Designing a minibinder against stringent starvation protein B, one edit at a time

Today's target was stringent starvation protein B, from Pseudomonadota, and the binder was a small protein that met it with two helices.
Target sequence: MNEHLPDSLIPYDEIVQEALRAVVGRVLGSVAAANGTLPGEHHFYITFKTQAPGVDIPRRLIERFPDEMTIVLQNRFWDLCVDDARFSVGLSFNQVPAKLNIPYSAITGFHDPAVNFELRFQAQEGPDEPEPHDAAENDQPPRDGSNVVPVDFKRKR
Starting binder: SEIEIIKKIIEQVIKQLRKLMKALRNAGGDPEDREILEIMIEAMIEVLIILIRRLEELERQEEENQ

The two are predicted to dock like this:
Amino acid sequence: MNEHLPDSLIPYDEIVQEALRAVVGRVLGSVAAANGTLPGEHHFYITFKTQAPGVDIPRRLIERFPDEMTIVLQNRFWDLCVDDARFSVGLSFNQVPAKLNIPYSAITGFHDPAVNFELRFQAQEGPDEPEPHDAAENDQPPRDGSNVVPVDFKRKR
Amino acid sequence: SEIEIIKKIIEQVIKQLRKLMKALRNAGGDPEDREILEIMIEAMIEVLIILIRRLEELERQEEENQ
């Protein structure tokens, strides 16, 4: 490990992604400092890997969004708390409140349409999904998230 | 190569900075709108500095291997 980790061999996209993730933390921190008030037309779309290490969200959301989830911070969120590694926020999904705790390393996208500001990342992975192995589950194919096709909002061209 | 990839990322960061600076010029006198734009710009400048330092280090190491 030691000899192949000099600066010239550290994946620079990982270092760059950490720096870009810090931008998200700085922006969210300014909103939290303003008691969760977004000025003007700003609203944030934040996409994250729901099963990435350190994500703490209600299980029903993981079951509904087993791969990625996009949240919108606009008017109906509360208790935004931000530190140097993660943020937490309260939101409602189908009229059910949820508390989300999301490390920046899980974030794959950040978008503010008001200023056409967009950052995209690769989520940092811990140990991935275990092998689908249970023999009793031979009746059903392994799930890789393809059965739940999110109707994601994509940028209009 | 690693150098080419980091150069492309630098170009993307510069494009984002230009968008933010244009938005700041168009924001007028709303101080809260200006504040969030300034935070985005400052943070992206810090990213740009990190990228440039990494590029210079990689280029120096490549020259030393000559």
């Amino acid at each position: 490990m030691n000899e192949h980790l000099p600066d010239s061999l550290i994946p620079y996209d990982e270092i760059v992604q950490e720096a870009l993730r810090a931008v998200v933390g700085r922006v969210l921190g300014s909103v939290a400092a303003a008691n969760g008030t977004l000025p003007g037309e700003h609203h944030f779309y934040i996409t994250f890997k729901t099963q990435a290490p350190g994500v703490d969200i209600p299980r029903r959301l993981i079951e509904r969004f087993p791969d990625e989830m996009t949240i919108v911070l606009q008017n109906r969120f509360w208790d935004l708390c931000v530190d140097d590694a993660r943020f937490s926020v309260g939101l409602s999904f189908n009229q059910v409140p949820a508390k989300l705790n999301i490390p920046y390393s899980a974030i794959t996208g950040f978008h503010d349409p008001a200023v056409n500001f967009e950052l995209r990342f690769q989520a940092q992975e811990g140990p991935d999904e275990p092998e689908p192995h249970d023999a009793a589950e031979n009746d059903q194919p392994p799930r890789d998230g393809s059965n739940v096709v999110p109707v994601d909002f994509k940028r209009k061209r | 190569s690693e150098i080419e990839i980091i150069k492309k990322i630098i170009e993307q960061v510069i494009k984002q900075l230009r968008k933010l600076m244009k938005a700041l010029r168009n924001a007028g006198g709303d101080p809260e709108d200006r504040e969030i734009l300034e935070i985005m710009i400052e943070a992206m400048i810090e990213v740009l500095i990190i990228l440039i330092r990494r590029l210079e280090e990689l280029e120096r190491q490549e020259e030393e291997n000559q």
Plausible as they may look, the structures and binding effects I describe are all computed predictions, not measurements.

The first candidate carried two edits to the starting design, Ala23 to Gly and Ile45 to Gln. Ala23, on the binder's first helix, packed against the target's Val115, a loop residue. Ile45, on the second helix, had no steady contact with the target. With both edits, the overall complex was predicted to be more tightly bound, so this candidate became the incumbent. Gly23 now only grazed Val115, and Gln45 still touched nothing steadily. Elsewhere, the binder's Arg54 gained packing on the target's Tyr12, while Ile5 let go of that same residue. These contacts don't clearly explain the gain, and since the edits came together, neither can claim it.

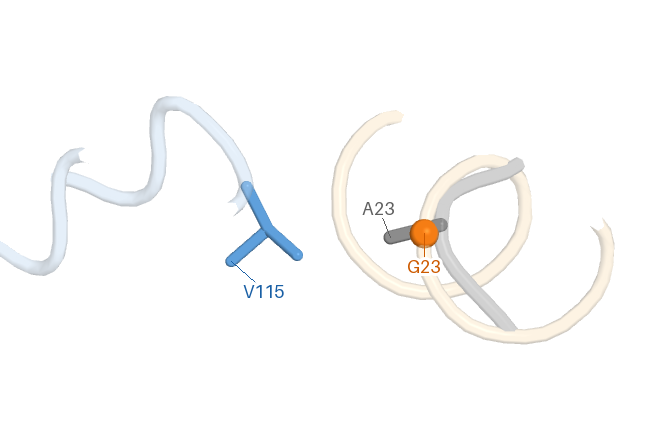
Close-up of the Ala23 to Gly edit beside the target's Val115, with the old side chain in gray, the new one in orange and the target in blue. These views use one predicted model apiece and draw its polar contacts as dashes; the description keeps to bonds found in a majority of the models.

Next came Gln16 to Tyr, on the first helix. In the incumbent, Gln16 packed on the target's Phe117 and Glu118, and its side chain hydrogen-bonded to the backbone of Glu118, which lies on a strand. Following this edit, the target was predicted to be bound much worse than by the incumbent, which stayed in place. The model could not settle on a trustworthy placement for Tyr16, so there are no new contacts to read. My inference is that the bulky aromatic ring was too large for a spot where a modest polar side chain had fitted.

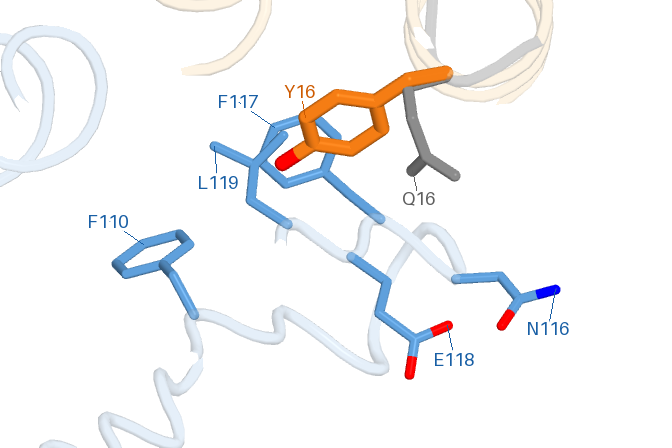
Close-up of the Gln16 to Tyr edit, with the target's Phe117 and Glu118 among the residues drawn.

One helical turn further along, the next candidate changed Leu20 to Glu. Leu20 packed on the target's Phe117, a greasy side chain meeting an aromatic ring. This edit in the binder was predicted to weaken binding to the target severely, and the incumbent held. Again the modelled position was too uncertain to interpret. The likely reason is charge: glutamate is poorly suited to replace a hydrophobic residue against phenylalanine.

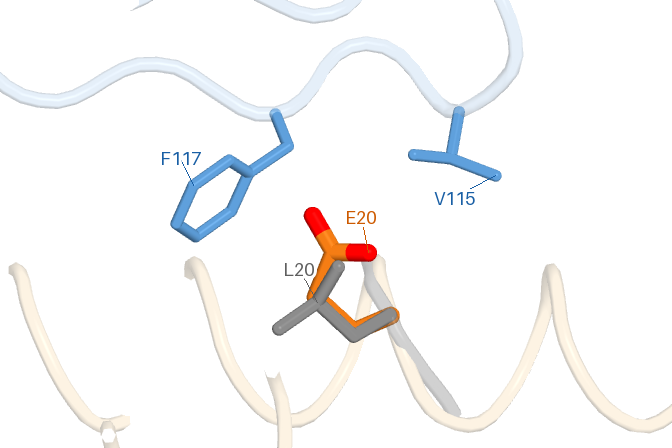
Close-up of the Leu20 to Glu edit, with the target's Val115 and Phe117 drawn.

We then moved to the second helix, with Glu46 to Leu. Glu46 made a salt bridge with the target's Arg26, which sits on a helix. The computed verdict on this variant was a badly impaired binder, and the incumbent was kept. No reliable contacts could be assigned to Leu46. Still, leucine has no charge with which to answer an arginine, and losing that pairing probably accounts for much of the damage.

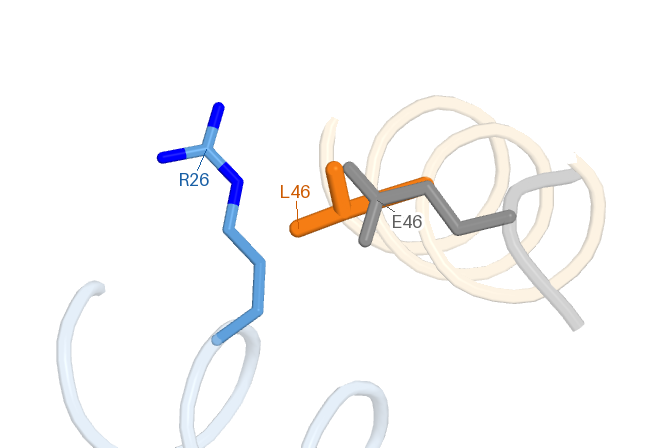
Close-up of the Glu46 to Leu edit beside the target's Arg26.

The next candidate paired Glu2 to Thr, near the start of the first helix, with Leu51 to Phe on the second. Glu2 packed on the target's Tyr12, and Leu51 packed on its Val16. Under these edits, predicted affinity for the target went down, and the incumbent stayed. Thr2 still packed on Tyr12 and Phe51 still packed on Val16, but the binder's Gln16 lost its packing on the target's Glu118. Phe51 may have been a little too large for its place, though the contacts don't settle that, or say which edit did the harm.

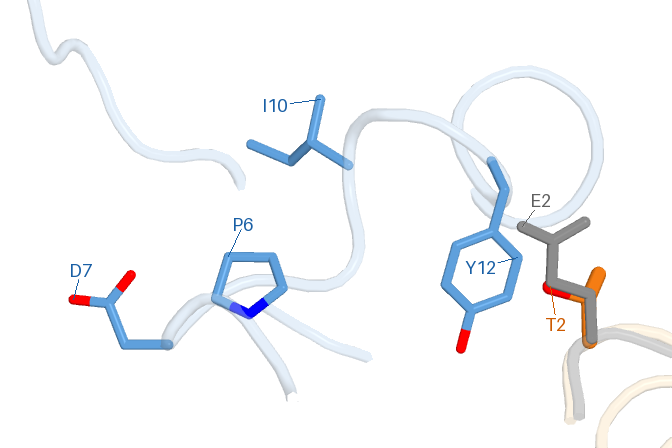
Close-up of the Glu2 to Thr edit, with the target's Tyr12 and Asp7 among the residues drawn.

Then two edits on the first helix, Ile6 to Val and Gln12 to Met. Ile6 packed on the target's Tyr12, while Gln12 had no steady partner. With these edits, the overall complex was predicted to be about as tightly bound as before, and the incumbent was retained. Val6 lost its hold on Tyr12, while Met12 picked up packing on the target's Leu119. One hydrophobic contact may simply have paid for the other.

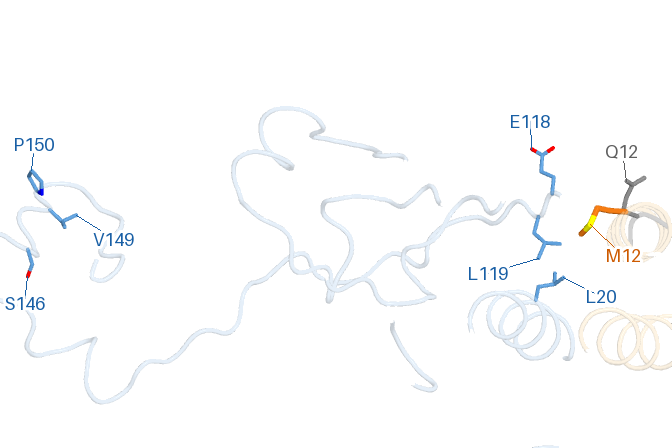
Close-up of the Gln12 to Met edit, with the target's Leu119 and Glu118 among the residues drawn.

The following candidate returned to position 23, now glycine, and changed Gly23 to Phe. The glycine barely reached the target's Val115. Following the edit, the target was predicted to be bound worse than by the incumbent, which therefore stood. Phe23 did pack on the target's Val115 and Asn116. But the binder's Lys19 lost both its packing on Asn116 and its hydrogen bond to that residue's backbone, and Leu37 lost its packing on His42. The large ring probably gained its own contact at its neighbors' expense.

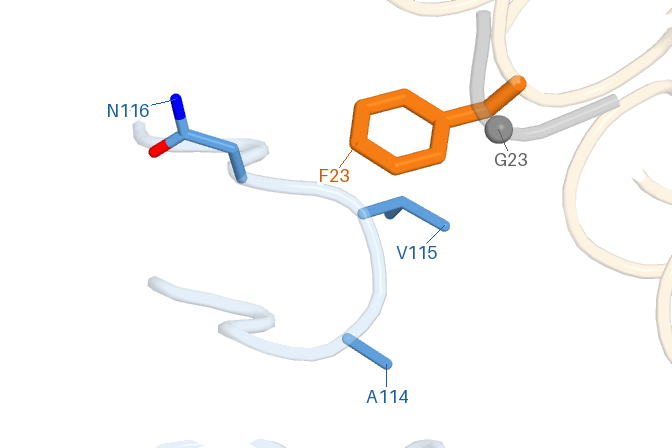
Close-up of the Gly23 to Phe edit, with the target's Ala114, Val115 and Asn116 drawn.

Ile39 to Pro was next, in the middle of the second helix. Ile39 packed on the target's Ser30. This edit in the binder was predicted to weaken binding to the target drastically, and the incumbent remained. The model gave no dependable placement for Pro39. The plain suspicion here is the backbone: proline cannot supply the usual helical hydrogen bond, so it tends to disrupt a helix from within.

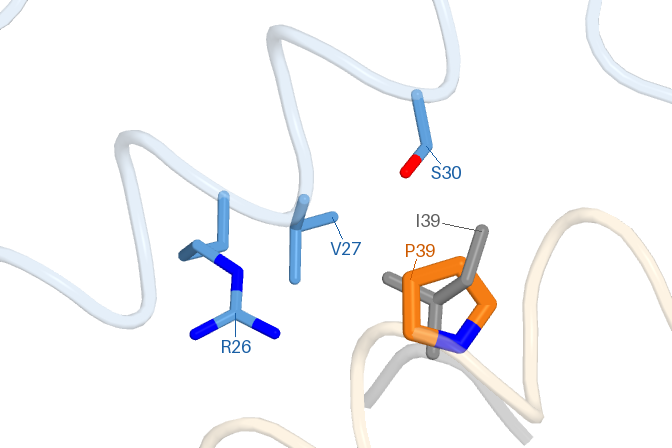
Close-up of the Ile39 to Pro edit, with the target's Arg26, Val27 and Ser30 drawn.

The same position was then given a gentler change, Ile39 to Val, starting from that same isoleucine on the target's Ser30. The predicted verdict was an equivalent binder, so the incumbent was not replaced. Val39 packed on the target's Arg26 as well as Ser30, though the binder's Glu2 lost its packing on Tyr12. Valine is hydrophobic and branched like isoleucine, only slightly smaller, which probably explains why so little changed.

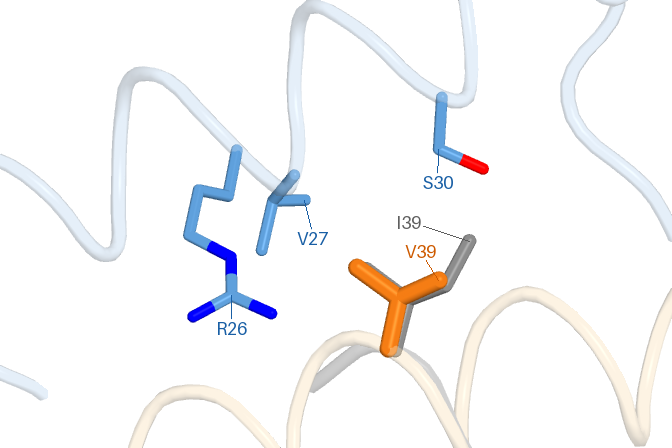
Close-up of the Ile39 to Val edit, with the target's Arg26, Val27 and Ser30 drawn.

The next candidate combined Ile6 to Leu with Leu37 to Phe. Ile6 packed on the target's Tyr12, and Leu37, on the second helix, packed on His42 and Val115. Under these edits, predicted affinity for the target went down sharply, and the incumbent was kept. Leu6 had no steady contact, Phe37 still packed on His42 and Val115, and Gln16 lost its packing on the target's Glu118. Phe37 may have been too bulky, but the surviving contacts don't explain so large a drop, and the blame can't be divided.

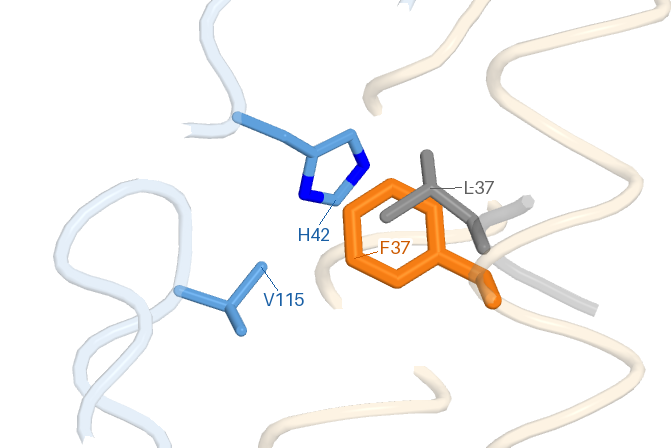
Close-up of the Leu37 to Phe edit, with the target's His42 and Val115 drawn.

After that came Gly23 to Asn with Asp33 to Trp. Gly23 barely met the target's Val115, while Asp33, early in the second helix, hydrogen-bonded to the target's His42. With both edits, the overall complex was predicted to be far more loosely bound, and the incumbent stayed. Neither new side chain could be placed with confidence. Replacing a small, charged aspartate with a big tryptophan probably cost the His42 bond, though Asn23 may share the fault.

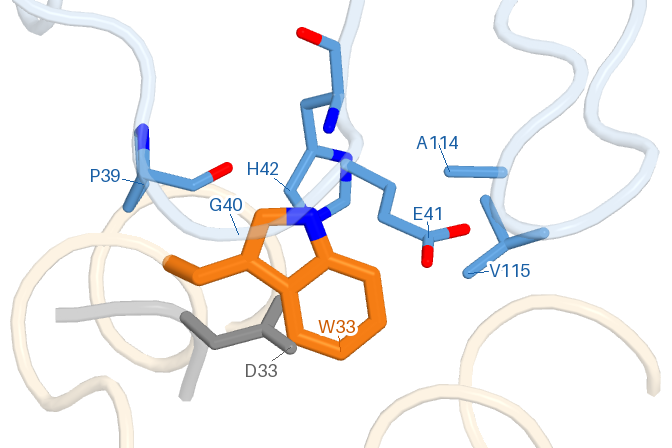
Close-up of the Asp33 to Trp edit, with the target's His42 and Pro39 among the residues drawn.

The next pair was Gln12 to Asn and Met40 to Arg. Gln12 had no steady contact. Met40, on the second helix, packed on the target's Val27, Asp112 and Phe117. Following these edits, the target was predicted to be bound much worse than by the incumbent, which held its place. There was no clear pose for either new residue. Arginine might have been drawn to Asp112, but setting a charge against Val27 and Phe117 was probably the greater cost, if this was indeed the edit responsible.

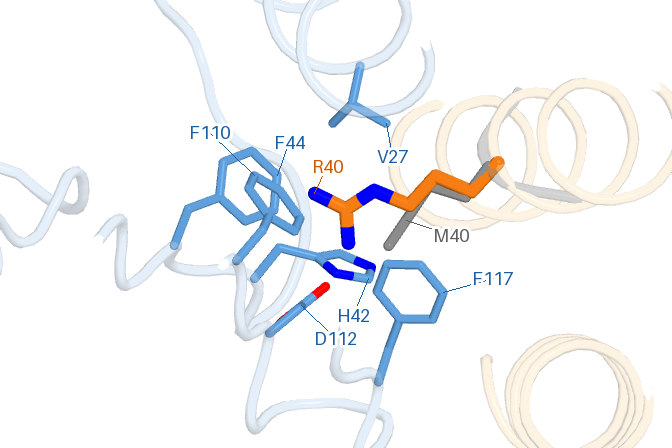
Close-up of the Met40 to Arg edit, with the target's Val27, Asp112 and Phe117 among the residues drawn.

Then Leu37 to Val was tried with Arg54 to Asn, both on the second helix. Leu37 packed on the target's His42 and Val115, and Arg54 packed on Tyr12. These edits in the binder were predicted to weaken binding to the target, so the incumbent stood. The binder shifted on the target. Val37 scarcely met His42 or Val115, while Asn54 kept Tyr12. Leu20 gained Val115, but Gln16 lost its packing on Glu118 and Lys19 lost its hydrogen bond to the backbone of Asn116. Valine is shorter than leucine and may not have reached far enough, though Asn54 can't be cleared.

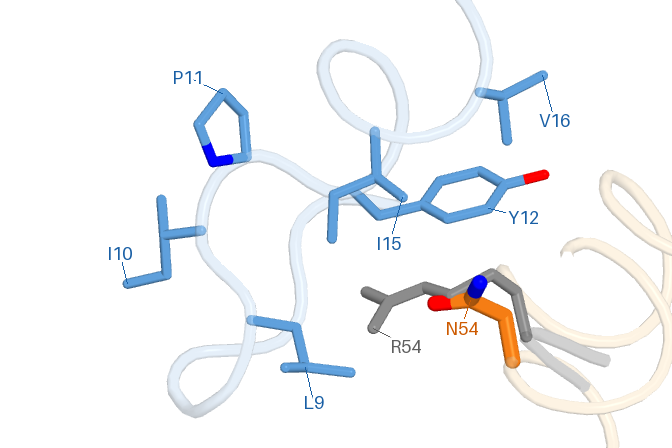
Close-up of the Arg54 to Asn edit, with the target's Tyr12, Ile15 and Val16 among the residues drawn.

The next candidate joined Lys15 to Thr with Ile39 to Tyr. Lys15 had no steady contact, and Ile39 packed on the target's Ser30. The computed verdict was a severely impaired binder, and the incumbent was kept. Neither new residue had a trustworthy position. Tyrosine is much larger than the isoleucine it replaced, so crowding is a fair guess, but Thr15 was changed too.

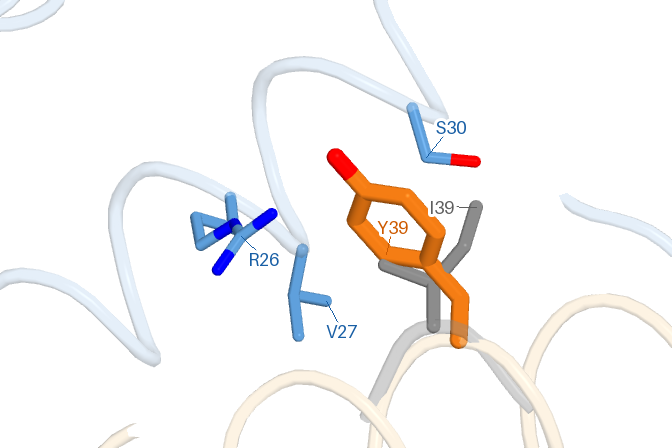
Close-up of the Ile39 to Tyr edit, with the target's Arg26, Val27 and Ser30 drawn.

Ile36 to Leu followed, a single edit early in the second helix. Ile36 packed on the target's Pro39, His42 and Phe44. Under this edit, predicted affinity for the target went up, and the candidate became the new incumbent. Leu36 kept Pro39 and His42 but lost Phe44, and the binder's Glu42 lost a salt bridge with the target's Arg26. On contacts alone you'd expect the opposite result. Leucine is the same size as isoleucine but branches differently, so it may simply fit better.

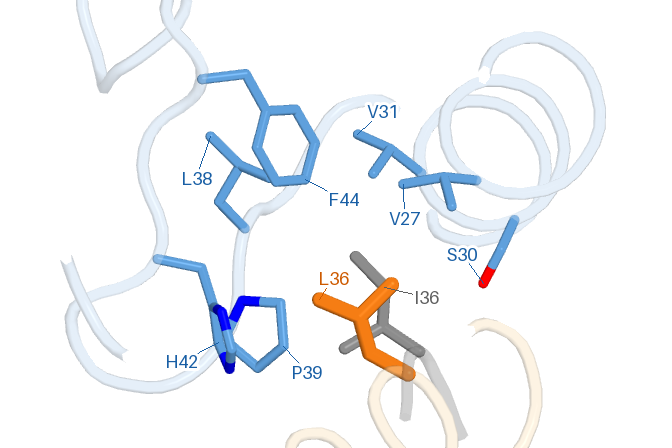
Close-up of the Ile36 to Leu edit, with the target's Pro39, His42 and Phe44 among the residues drawn.

Building on that, the next candidate changed Glu32 to Val. Glu32 packed on the target's Pro39. With this edit, the overall complex was predicted to be more loosely bound, and the incumbent with Leu36 remained. Val32 still packed on Pro39, but the binder as a whole moved. Losing the glutamate's charge may have mattered, though the retained contact doesn't show how.

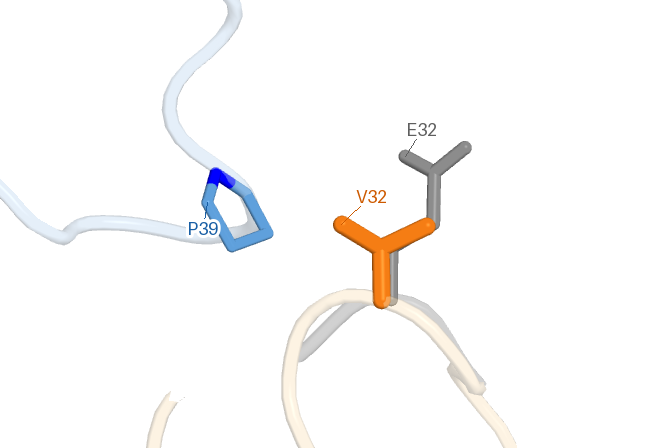
Close-up of the Glu32 to Val edit beside the target's Pro39.

Next were Ile39 to Lys and Ala43 to Pro. Ile39 packed on the target's Ser30, and Ala43, one turn along, packed on Val23 and Arg26. Following these edits, the target was predicted to be bound far worse than by the incumbent, which stayed. Yet Lys39 still packed on Ser30, and Pro43 on Val23 and Arg26. The contacts hide the problem. Proline within a helix is the likeliest culprit, but Lys39 can't be ruled out.

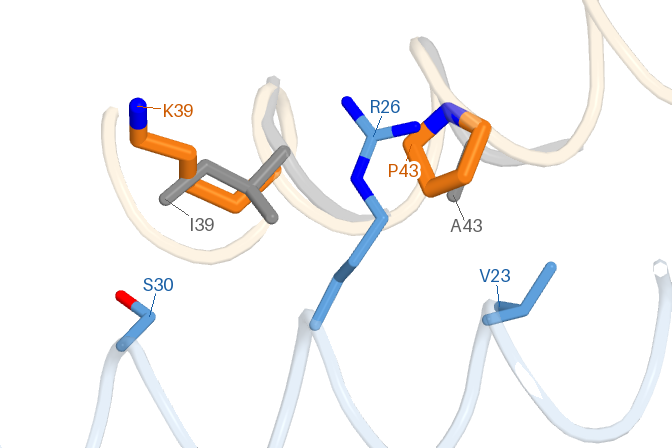
Close-up of the Ala43 to Pro and Ile39 to Lys edits, with the target's Val23, Arg26 and Ser30 drawn.

Back on the first helix, a candidate carried Ile5 to Ser and Ile6 to Arg. In this incumbent, neither isoleucine had a steady contact. The edits in the binder were predicted to leave binding to the target about as it was, and the incumbent was not replaced. Ser5 touched nothing steadily, while Arg6 packed on the target's Tyr12. Where the old side chains were doing little, swapping them for polar ones probably cost little.

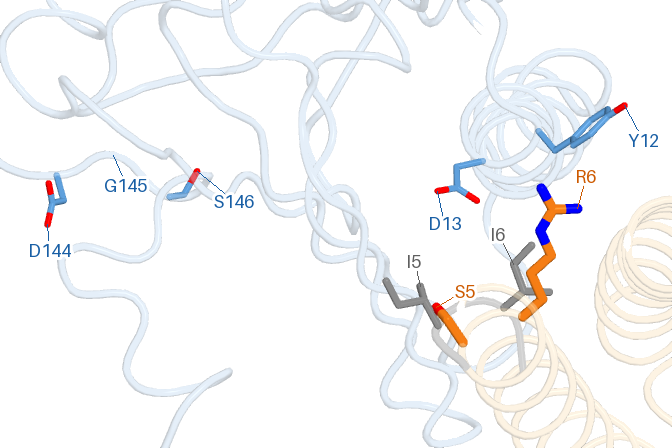
Close-up of the Ile6 to Arg and Ile5 to Ser edits, with the target's Tyr12 and Asp13 among the residues drawn.

Then came Gln16 to Asn with Arg54 to Phe. Gln16 packed on the target's Phe117 and Glu118 and hydrogen-bonded to the backbone of Glu118. Arg54 packed on Tyr12. The predicted verdict was an improved binder, and the candidate took over as incumbent. Asn16 kept Phe117 and the hydrogen bond, giving up only its packing on Glu118. Phe54 packed on Tyr12 and also on Ile15 and Val16. An aromatic side chain suits that greasy patch, which is a plausible source of the gain, though the edits were never separated.

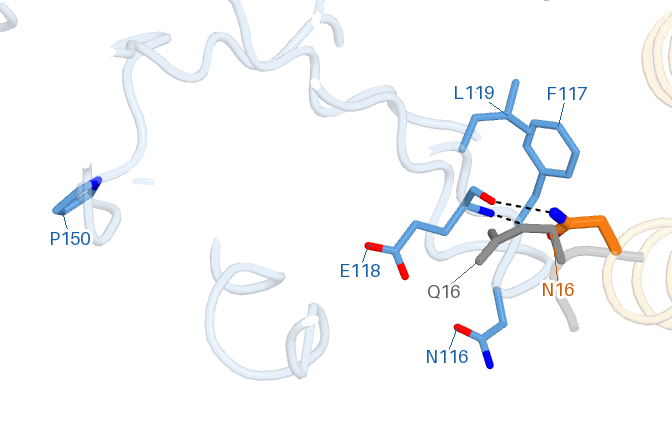
Close-up of the Gln16 to Asn edit, with the target's Phe117 and Glu118 among the residues drawn.

That was the last candidate, and it finished as the overall best, predicted to bind far better than the starting design. It carried Asn16, Gly23, Leu36, Gln45 and Phe54.
Final binder: SEIEIIKKIIEQVIKNLRKLMKGLRNAGGDPEDRELLEIMIEAMQEVLIILIRFLEELERQEEENQ

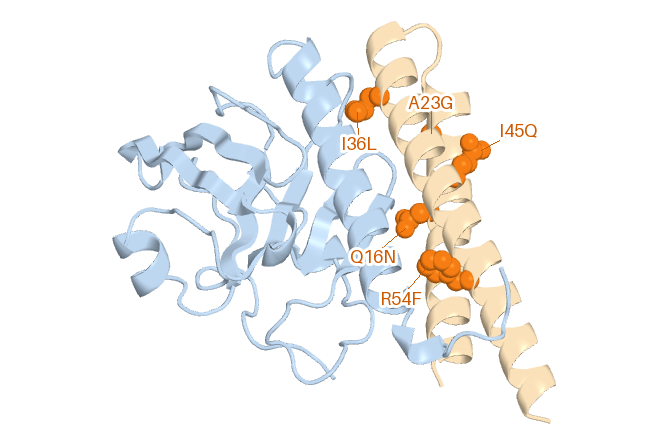
The whole final complex, with the target in pale blue, the binder in pale orange, and the side chains that differ from the start as orange spheres.

So what does this target want from a binder? The predictions favor a hydrophobic core on the second helix. Leucine did well at 36, facing the target's Pro39 and His42. Leucine also looks right at 37, since both larger and smaller replacements came with losses, though always beside another edit. Methionine at 40 lies against Val27 and Phe117, and arginine there is best avoided, with the same caveat. Position 39 accepts isoleucine or valine; proline was very costly, and tyrosine and lysine arrived in poor company. At 54, phenylalanine over Tyr12, Ile15 and Val16 looks promising but unproven by itself.

Around that core, the predictions favor a few precise polar partners: Glu46 for the target's Arg26, Asp33 for His42, and a modest amide side chain at 16 for the backbone of Glu118. Of these, Glu46 has the cleanest support, because its loss was tested alone. Glu32 is also worth keeping. On the first helix, Leu20 should stay hydrophobic against Phe117, and position 23 should stay small. Positions 5 and 6 look more forgiving. One loose end is Glu2, which sits near the target's Asp13, like charge beside like charge, and no edit settled whether changing it alone would help.

Avoid, then, proline inside the second helix, charge against the greasy patches, and bulk where the fit is close. And remember that a side chain can keep its contacts, or even gain some, while the predicted binding gets worse.